# Design review: a nanobody against an Anaerococcus protein

The target is a large polyvalent protein associated domain-containing protein from Anaerococcus, possibly a single domain of it.

Target sequence: MTTLTTNYPYNNIVGKNYDKNLTTKEISKEVKKQAKKLYPEIKISARSEYNAIWINIKVKEENEETKEIRNNIQKLLNSYNYDKGDAMTDYFDSNFYGFVKLELI

Starting nanobody: QVQLQESGGGLVQAGGSLRLSCAASGTTLKIILMGWYRQAPGKEREFVAAIWIDGNPNYADSVKGRFTISRDNAKNTVYLQMNSLKPEDTAVYYCAVKLLRPSPRGGFDYWGQGTQVTVSS

Predicted complex (target, then binder):
């Protein structure tokens, strides 16, 4: 169902939920809400800072299951973004910088 | 004003190893991306490796498997471990950093003065 396109001239990911009118604060809140619905038992926080979105998933251990959860939430966050740039050309063009990490408790 | 202090360059024989370091100071903003570029005499500057604040690295094809980039966010320091060095790796290596700012668009914000790496055959 979900398709990411690479039709930009650089290394592109274009998310299906990209909307130029959404702020990073609105995106972080929506992603946290959807993630909690998908994974009701996990502890998750989301915040924005300038054009960065930080999502922390607190887990008791890092294993294949929790890595897959992180990956799925990263894909969800990416669906609100596009990223057409790379370090090779010293040019970056994206909607925001989105980081999802596991945090051992 | 951000200052970048590179170290670890030098002369090494082919097949040898070097470890470059670059420490950033003079900012309270997060450094969202740190990277290394190199330039040999008479050639254009080329990308070597970069690493995002979450630890996600990118490498040029010419160095994959031989070089490893890492960073210590507490020290705002990036490292480049260079193994299996070849004469074609001879260049001045420049550290570069990108700060978190309101717009994600644009290139690196600050560049180091460079450190020479020379690989003899």
């Amino acid at each position: 169902m979900t398709t990411l396109t690479t039709n930009y001239p650089y290394n592109n990911i274009v998310g299906k939920n990209y909307d130029k009118n959404l702020t990073t604060k609105e995106i972080s809140k929506e992603v946290k809400k959807q993630a909690k619905k998908l994974y009701p038992e996990i502890k998750i926080s989301a915040r924005s800072e300038y054009n960065a979105i930080w999502i922390n998933i607190k887990v008791k251990e890092e294993n294949e299951e929790t890595k897959e959860i992180r990956n799925n939430i990263q894909k969800l966050l990416n669906s609100y973004n596009y990223d057409k740039g790379d370090a090779m050309t010293d040019y970056f063009d994206s909607n925001f910088y989105g980081f999802v990490k596991l945090e051992l408790i | 004003q951000v200052q970048l202090q590179e170290s670890g360059g030098g002369l090494v024989q082919a097949g040898g190893s070097l470890r470059l370091s670059c420490a950033a100071s003079g900012t309270t903003l997060k450094i969202i991306l740190m990277g290394w570029y190199r330039q040999a005499p008479g050639k254009e500057r080329e990308f070597v490796a970069a690493i995002w604040i979450d630890g996600n690295p990118n490498y040029a094809d010419s160095v994959k498997g031989r070089f490893t980039i890492s960073r210590d966010n507490a020290k705002n320091t990036v490292y480049l471990q260079m193994n299996s060095l070849k004469p074609e790796d001879t260049a001045v290596y420049y550290c570069a950093v990108k700060l978190l700012r309101p717009s994600p668009r644009g290139g690196f914000d600050y560049w180091g003065q460079g450190t020479q790496v020379t690989v003899s055959s």

The target site combines strand residues, notably E49, W54, Y97 and F99, with loops at Y50–N51 and from Y82 to F96. The binder's CDR1 and CDR2 cover the aromatic strand residues, CDR3 reaches both loops, and the framework meets target A87, M88 and D90. Numbering is sequential along each chain and follows no antibody scheme.

All structures and binding effects here are computed, not measured. Each mutant is built on the current lead, initially the starting nanobody, and compared with it.

## L33F + P104L

L33F + P104L is predicted to impair binding. Binder F33 extends from target F92 to A87, which binder F47 stops touching. L104 adds contacts with target N95 and F96 but loses the backbone hydrogen bond to Y97. The extra bulk may displace useful contacts, though either mutation could be responsible.

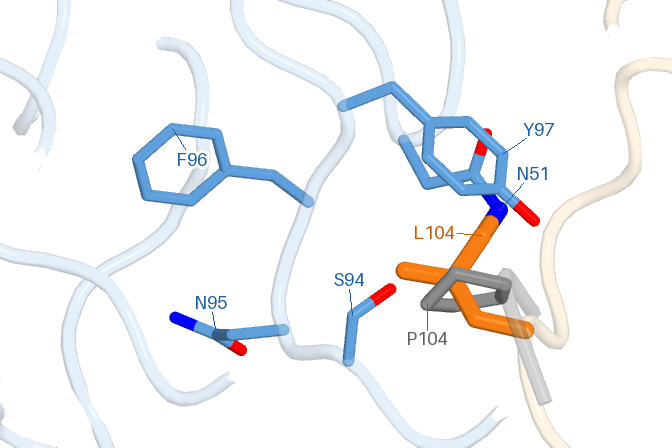
P104L beside target N51, F96 and Y97, with the old side chain gray, the new one orange and target residues blue. Throughout, dashed lines are the polar contacts of just the one model drawn; the text follows the consensus of the predictions, so the two can differ.

## L100W + R105L + G106D + F108E

With L100W + R105L + G106D + F108E, the modelled interaction gets much weaker. The mutant cannot be placed reliably, so only the old contacts offer clues. CDR3 gives up the arginine that pairs with target D93 and the ring that lies against A87 and F92. It also gains two carboxylates, which this acidic loop may repel.

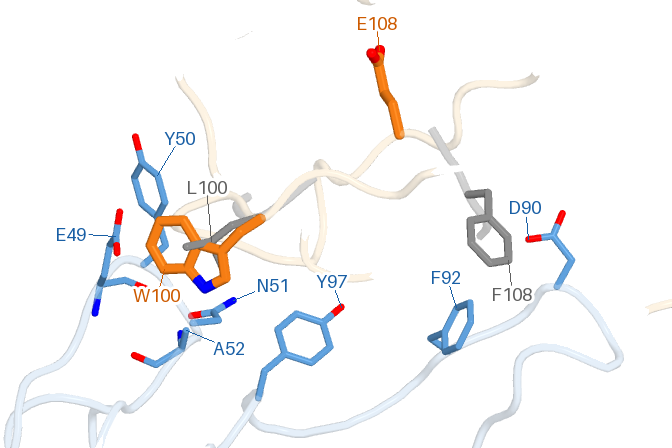
L100W and F108E overlaid on the lead's pose, near target E49, Y50, D90 and F92.

## P102K

P102K is predicted to be beneficial and becomes the current lead. The position keeps its backbone hydrogen bond to target N51, and the lysine side chain finds no partner. Elsewhere, binder R101 gains packing with target Y50 and binder K30 with E49, while P104 loses its backbone bond to Y97. Removing proline's constraint may let CDR3 settle more favorably.

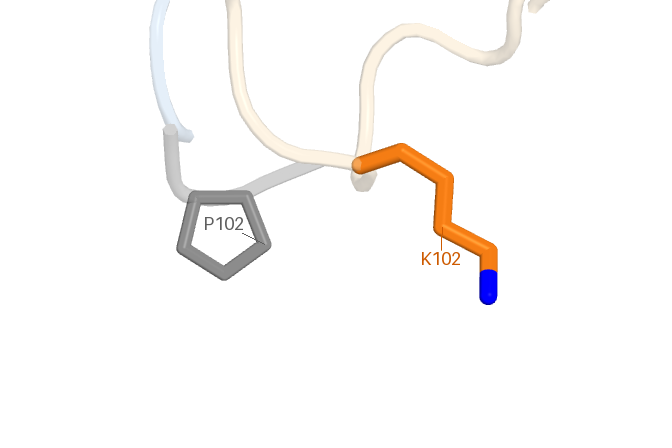
P102K, with the previous binder overlaid on the new pose.

## P57V + R101W + P104F + R105T

P57V + R101W + P104F + R105T is far inferior by the score. Binder position 57 has no stable contact before or after. W101 trades packing against target Y50 for a backbone bond to N51, F104 adds target F96, and T105 touches Y91 and hydrogen-bonds to D93. These contacts, mostly gains, do not explain so large a decline.

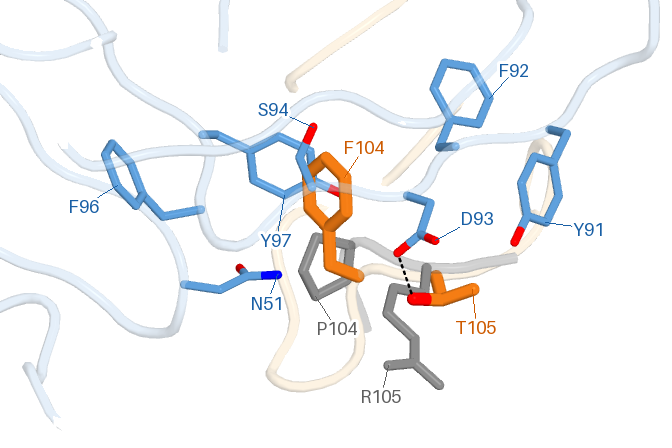
P104F and R105T with target N51, Y91, D93 and F96.

## P104V

P104V is predicted to be neutral, so the lead keeps proline. Valine preserves the contacts with target N51, S94 and Y97 and adds F96, while binder K102 takes over target Y50 from R101. Another compact nonpolar side chain appears to serve about equally well.

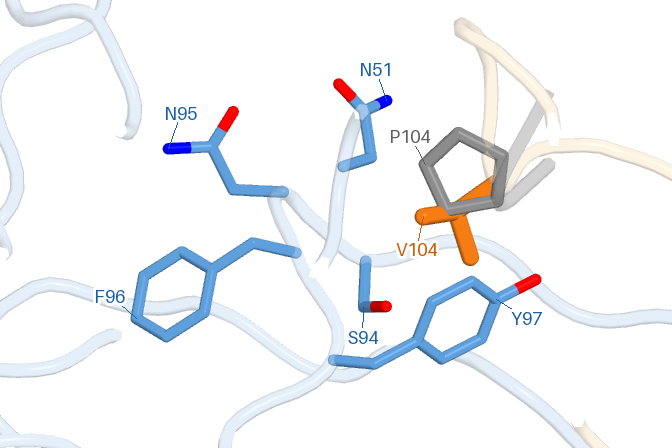
P104V among target N51, S94, F96 and Y97.

## I32V + W52F

I32V + W52F is predicted to boost binding, and both mutations are carried forward. The smaller CDR1 and CDR2 side chains still meet target Y97 and F99. F52 drops tryptophan's contacts with target L4 and T5, and binder L100 leaves Y50. Less bulk may fit the aromatic patch more comfortably, but neither mutation is tested alone.

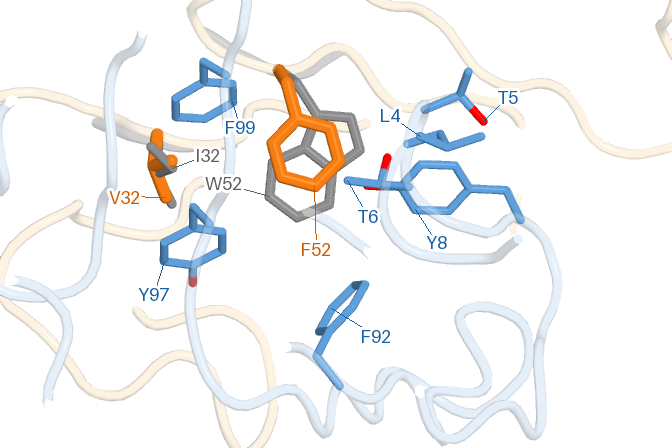
W52F and I32V with target L4, T5, Y97 and F99.

## R105H + F108Y

R105H + F108Y is predicted to diminish binding. In the current lead, R105 forms a salt bridge with target D93 and hydrogen bonds with Y82 and N95. The shorter, mostly uncharged histidine only touches Y82 and hydrogen-bonds to D93. Binder Y108 stays on target F92 but exchanges its backbone bond to D90 for packing. The thinner polar network is a plausible cause.

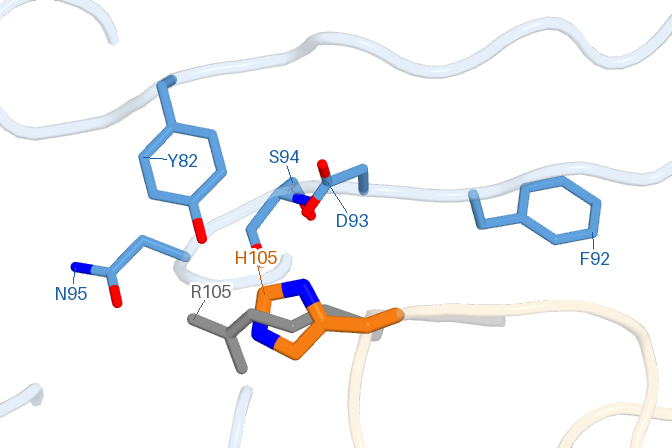
R105H near target Y82, D93 and N95.

## I53M + F108Y

The mutant I53M + F108Y is inferior by the score. Methionine meets the same target residues as isoleucine, W54 and F99, while Y108 again loses the backbone bond to target D90. That loss or methionine's flexibility may outweigh the packing gained by binder D54 and L100.

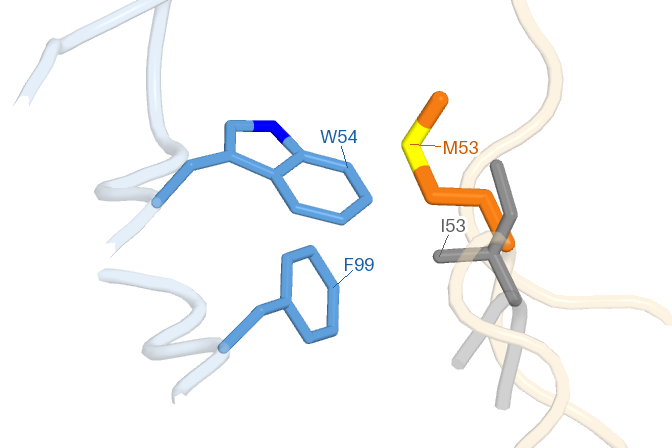
I53M beside target W54 and F99.

## K30P + F108Y

K30P + F108Y is predicted to be deleterious. Proline removes the CDR1 salt bridge with target E49 and only grazes that residue. Y108 once more lacks the bond to target D90, and binder R105 loses its bonds to Y82 and N95. A new backbone bond from binder L100 to target N51 apparently does not compensate.

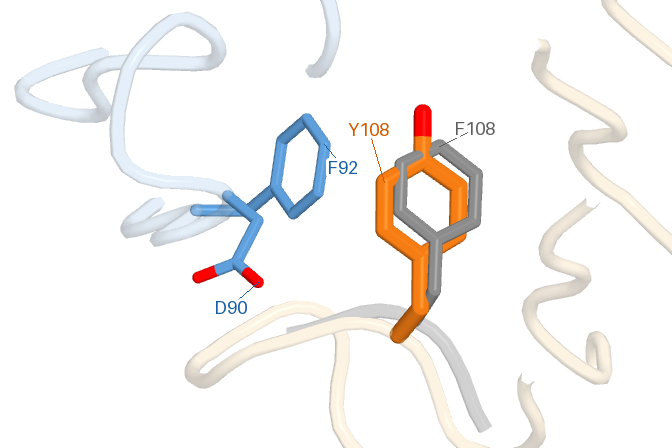
F108Y beside target D90 and F92.

## L29F + V32I + F52Y + K98R

L29F + V32I + F52Y + K98R is predicted to impair binding severely. Binder F29 reaches target Y50, R98 hydrogen-bonds to Y97, and I32 keeps valine's partners. However, binder Y52 loses target F99, P104 loses Y97, and R105 loses its bonds to Y82 and N95. Enlarging several side chains around target Y97 may crowd the patch and shift CDR3.

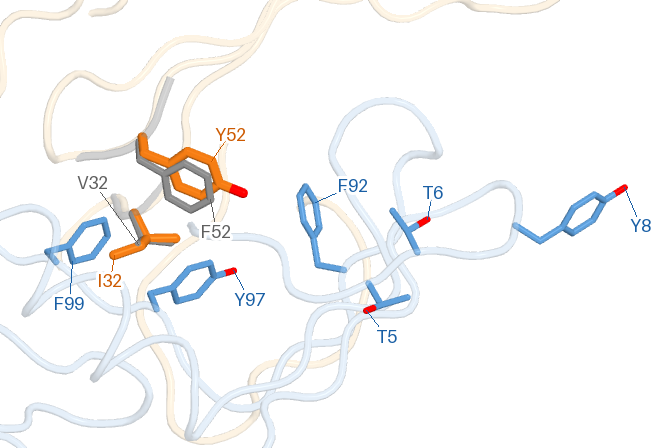
F52Y and V32I with target F92, Y97 and F99.

## L100Q

L100Q alone makes the modelled interaction much weaker. Leucine lies against target E49 and Y97, whereas glutamine keeps Y97 and hydrogen-bonds to N51. Packing also disappears between binder K30, F52 and R101 and target E49, Y97 and Y50, respectively. This suggests that leucine is a nonpolar anchor that a hydrogen bond cannot replace.

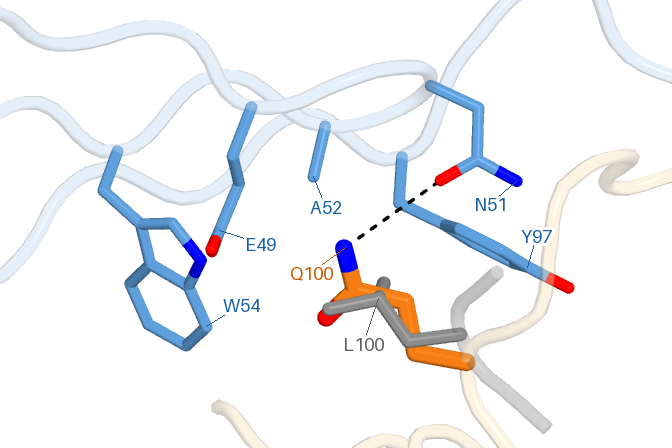
L100Q among target E49, N51, W54 and Y97.

## A50V + F52W + D54K + G107D

A50V + F52W + D54K + G107D is predicted to be strongly deleterious, and no dependable pose emerges. In the lead, F52 and D54 lie against target F99, A50 grazes Y8, and G107 sits near D90 and F92. Extra CDR2 bulk, the charge reversal at 54 and a carboxylate beside target D90 are all possible causes.

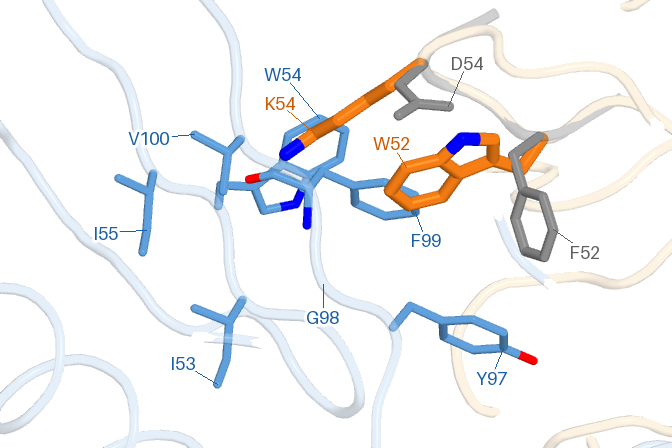
F52W and D54K overlaid on the lead's pose, near target W54, Y97 and F99.

## L33F + L100Y + R105I + G106A

By the score, L33F + L100Y + R105I + G106A is far inferior. Its placement on the target is uncertain. Isoleucine cannot reproduce the polar bonds of binder R105, and rings may fit poorly where the two leucines sat. Alanine could also disturb the backbone bond between binder G106 and target F92.

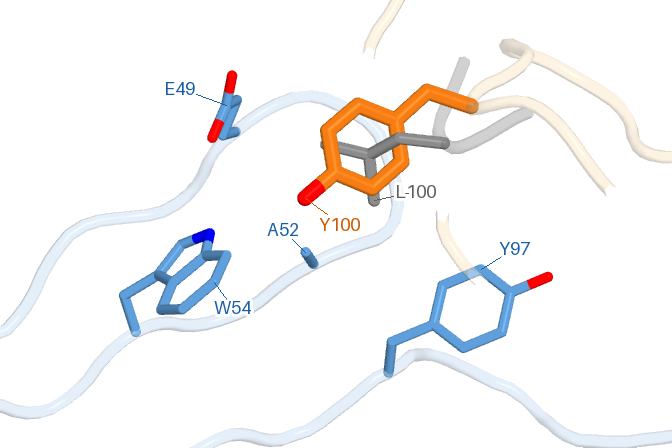
L100Y overlaid on the lead's pose, near target E49, A52, W54 and Y97.

## L33I

L33I is predicted to diminish binding. Both isomers contact target F92, but binder R105 loses its bonds to Y82 and N95, and F108 its backbone bond to D90. Binder P104 gains a backbone bond with target S94. Branching closer to the backbone may change how F92 sits and so unsettle the surrounding loop contacts.

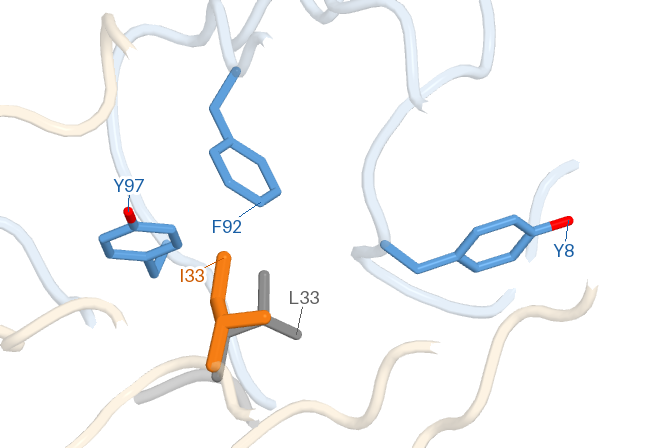
L33I with target Y8, F92 and Y97.

## V32W + F52Q + D54F + G107Y

With V32W + F52Q + D54F + G107Y, the modelled interaction gets far weaker. Binder W32 stays on target Y97 and F99, F54 adds K101, and Y107 meets D90 and Y91. Yet Q52 makes no lasting contact, and binder K30 loses its salt bridge with target E49. The new aromatic contacts seem a poor substitute for those interactions.

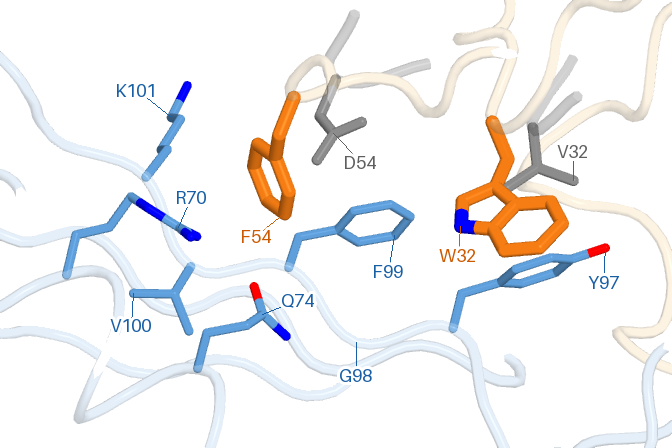
V32W and D54F with target Y97, F99 and K101.

## D54R + S103F

D54R + S103F is predicted to impair binding greatly, and its bound arrangement is unresolved. In the lead, D54 rests against target F99, while S103 only brushes N51 and Y97. Either larger side chain may be hard to accommodate, and the effect of reversing the charge at 54 cannot be separated.

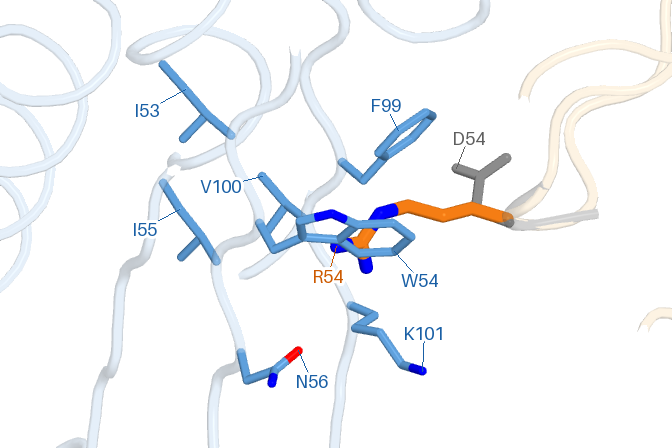
D54R overlaid on the lead's pose, near target W54, F99 and K101.

## N58R + S103P + R105H + F108Y

N58R + S103P + R105H + F108Y is predicted to improve binding and becomes the current lead. Binder position 58 moves from target Y8 to M88, which binder Y37 and A50 now also contact. The Y37 hydrogen bond shifts from the backbone of target A87 to that of M88.

In CDR3, P103 hardly contacts the target but may stiffen the loop. H105 hydrogen-bonds to target Y82 and the S94 backbone, and Y108 packs against D90 and F92 while keeping the backbone bond to D90. Because R105H + F108Y was inferior on the same lead, N58R, S103P or both appear to make the difference.

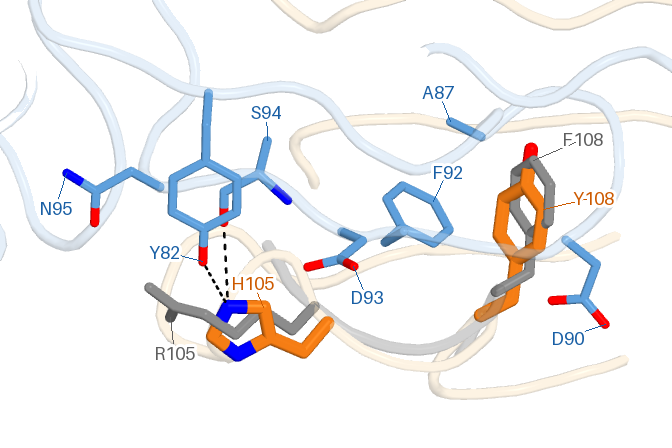
R105H and F108Y with target Y82, D90, F92 and S94.

## The resulting design

The best design carries I32V + W52F + N58R + P102K + S103P + R105H + F108Y. It is far superior to the start by the score, and its interface is predicted with confidence.

Sequence: QVQLQESGGGLVQAGGSLRLSCAASGTTLKIVLMGWYRQAPGKEREFVAAIFIDGNPRYADSVKGRFTISRDNAKNTVYLQMNSLKPEDTAVYYCAVKLLRKPPHGGYDYWGQGTQVTVSS

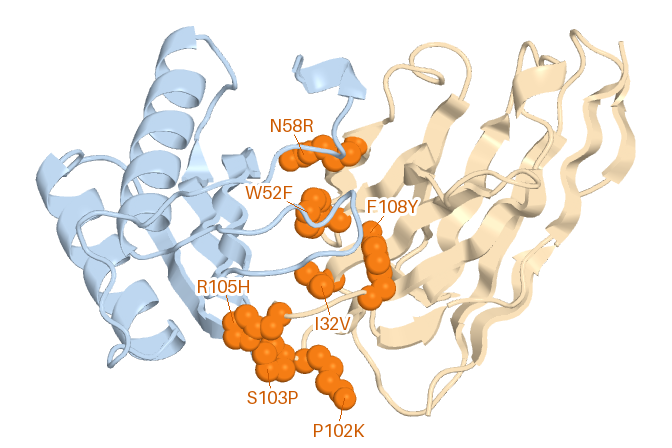
The whole complex, with the target pale blue, the binder pale orange and side chains that differ from the start as orange spheres.

## What this target wants from a binder

On the strands, the predictions favor moderately sized hydrophobic side chains: binder V32 and F52 against target Y97 and F99, and I53 against W54 and F99. Binder K30 supplies a positive partner for target E49. Single mutations support keeping two binder leucines, L100 beside target E49 and L33 on F92.

Along the loops, the predictions favor a CDR3 shaped for backbone hydrogen bonds, from binder positions 100–102 to target N51, P104 to D93 and S94, G106 to F92, and 108 to D90. Lysine is preferred to proline at 102, while proline or valine suits 104. Position 105 appears to need a hydrogen-bonding side chain and 108 an aromatic one, but H105 and Y108 are favored only alongside R58 and P103. In that combination, binder L33, Y37, F47, A50, F52 and R58 surround target M88.

The predictions argue against glutamine at binder position 100 and isoleucine at 33. Combined mutants suggest, less firmly, avoiding extra bulk around target Y97, acidic residues facing target D90 and D93, and large replacements for binder D54. Added contacts often accompany weaker predicted binding, so preserving the hydrophobic fit and loop hydrogen bonds appears to matter more than covering more surface.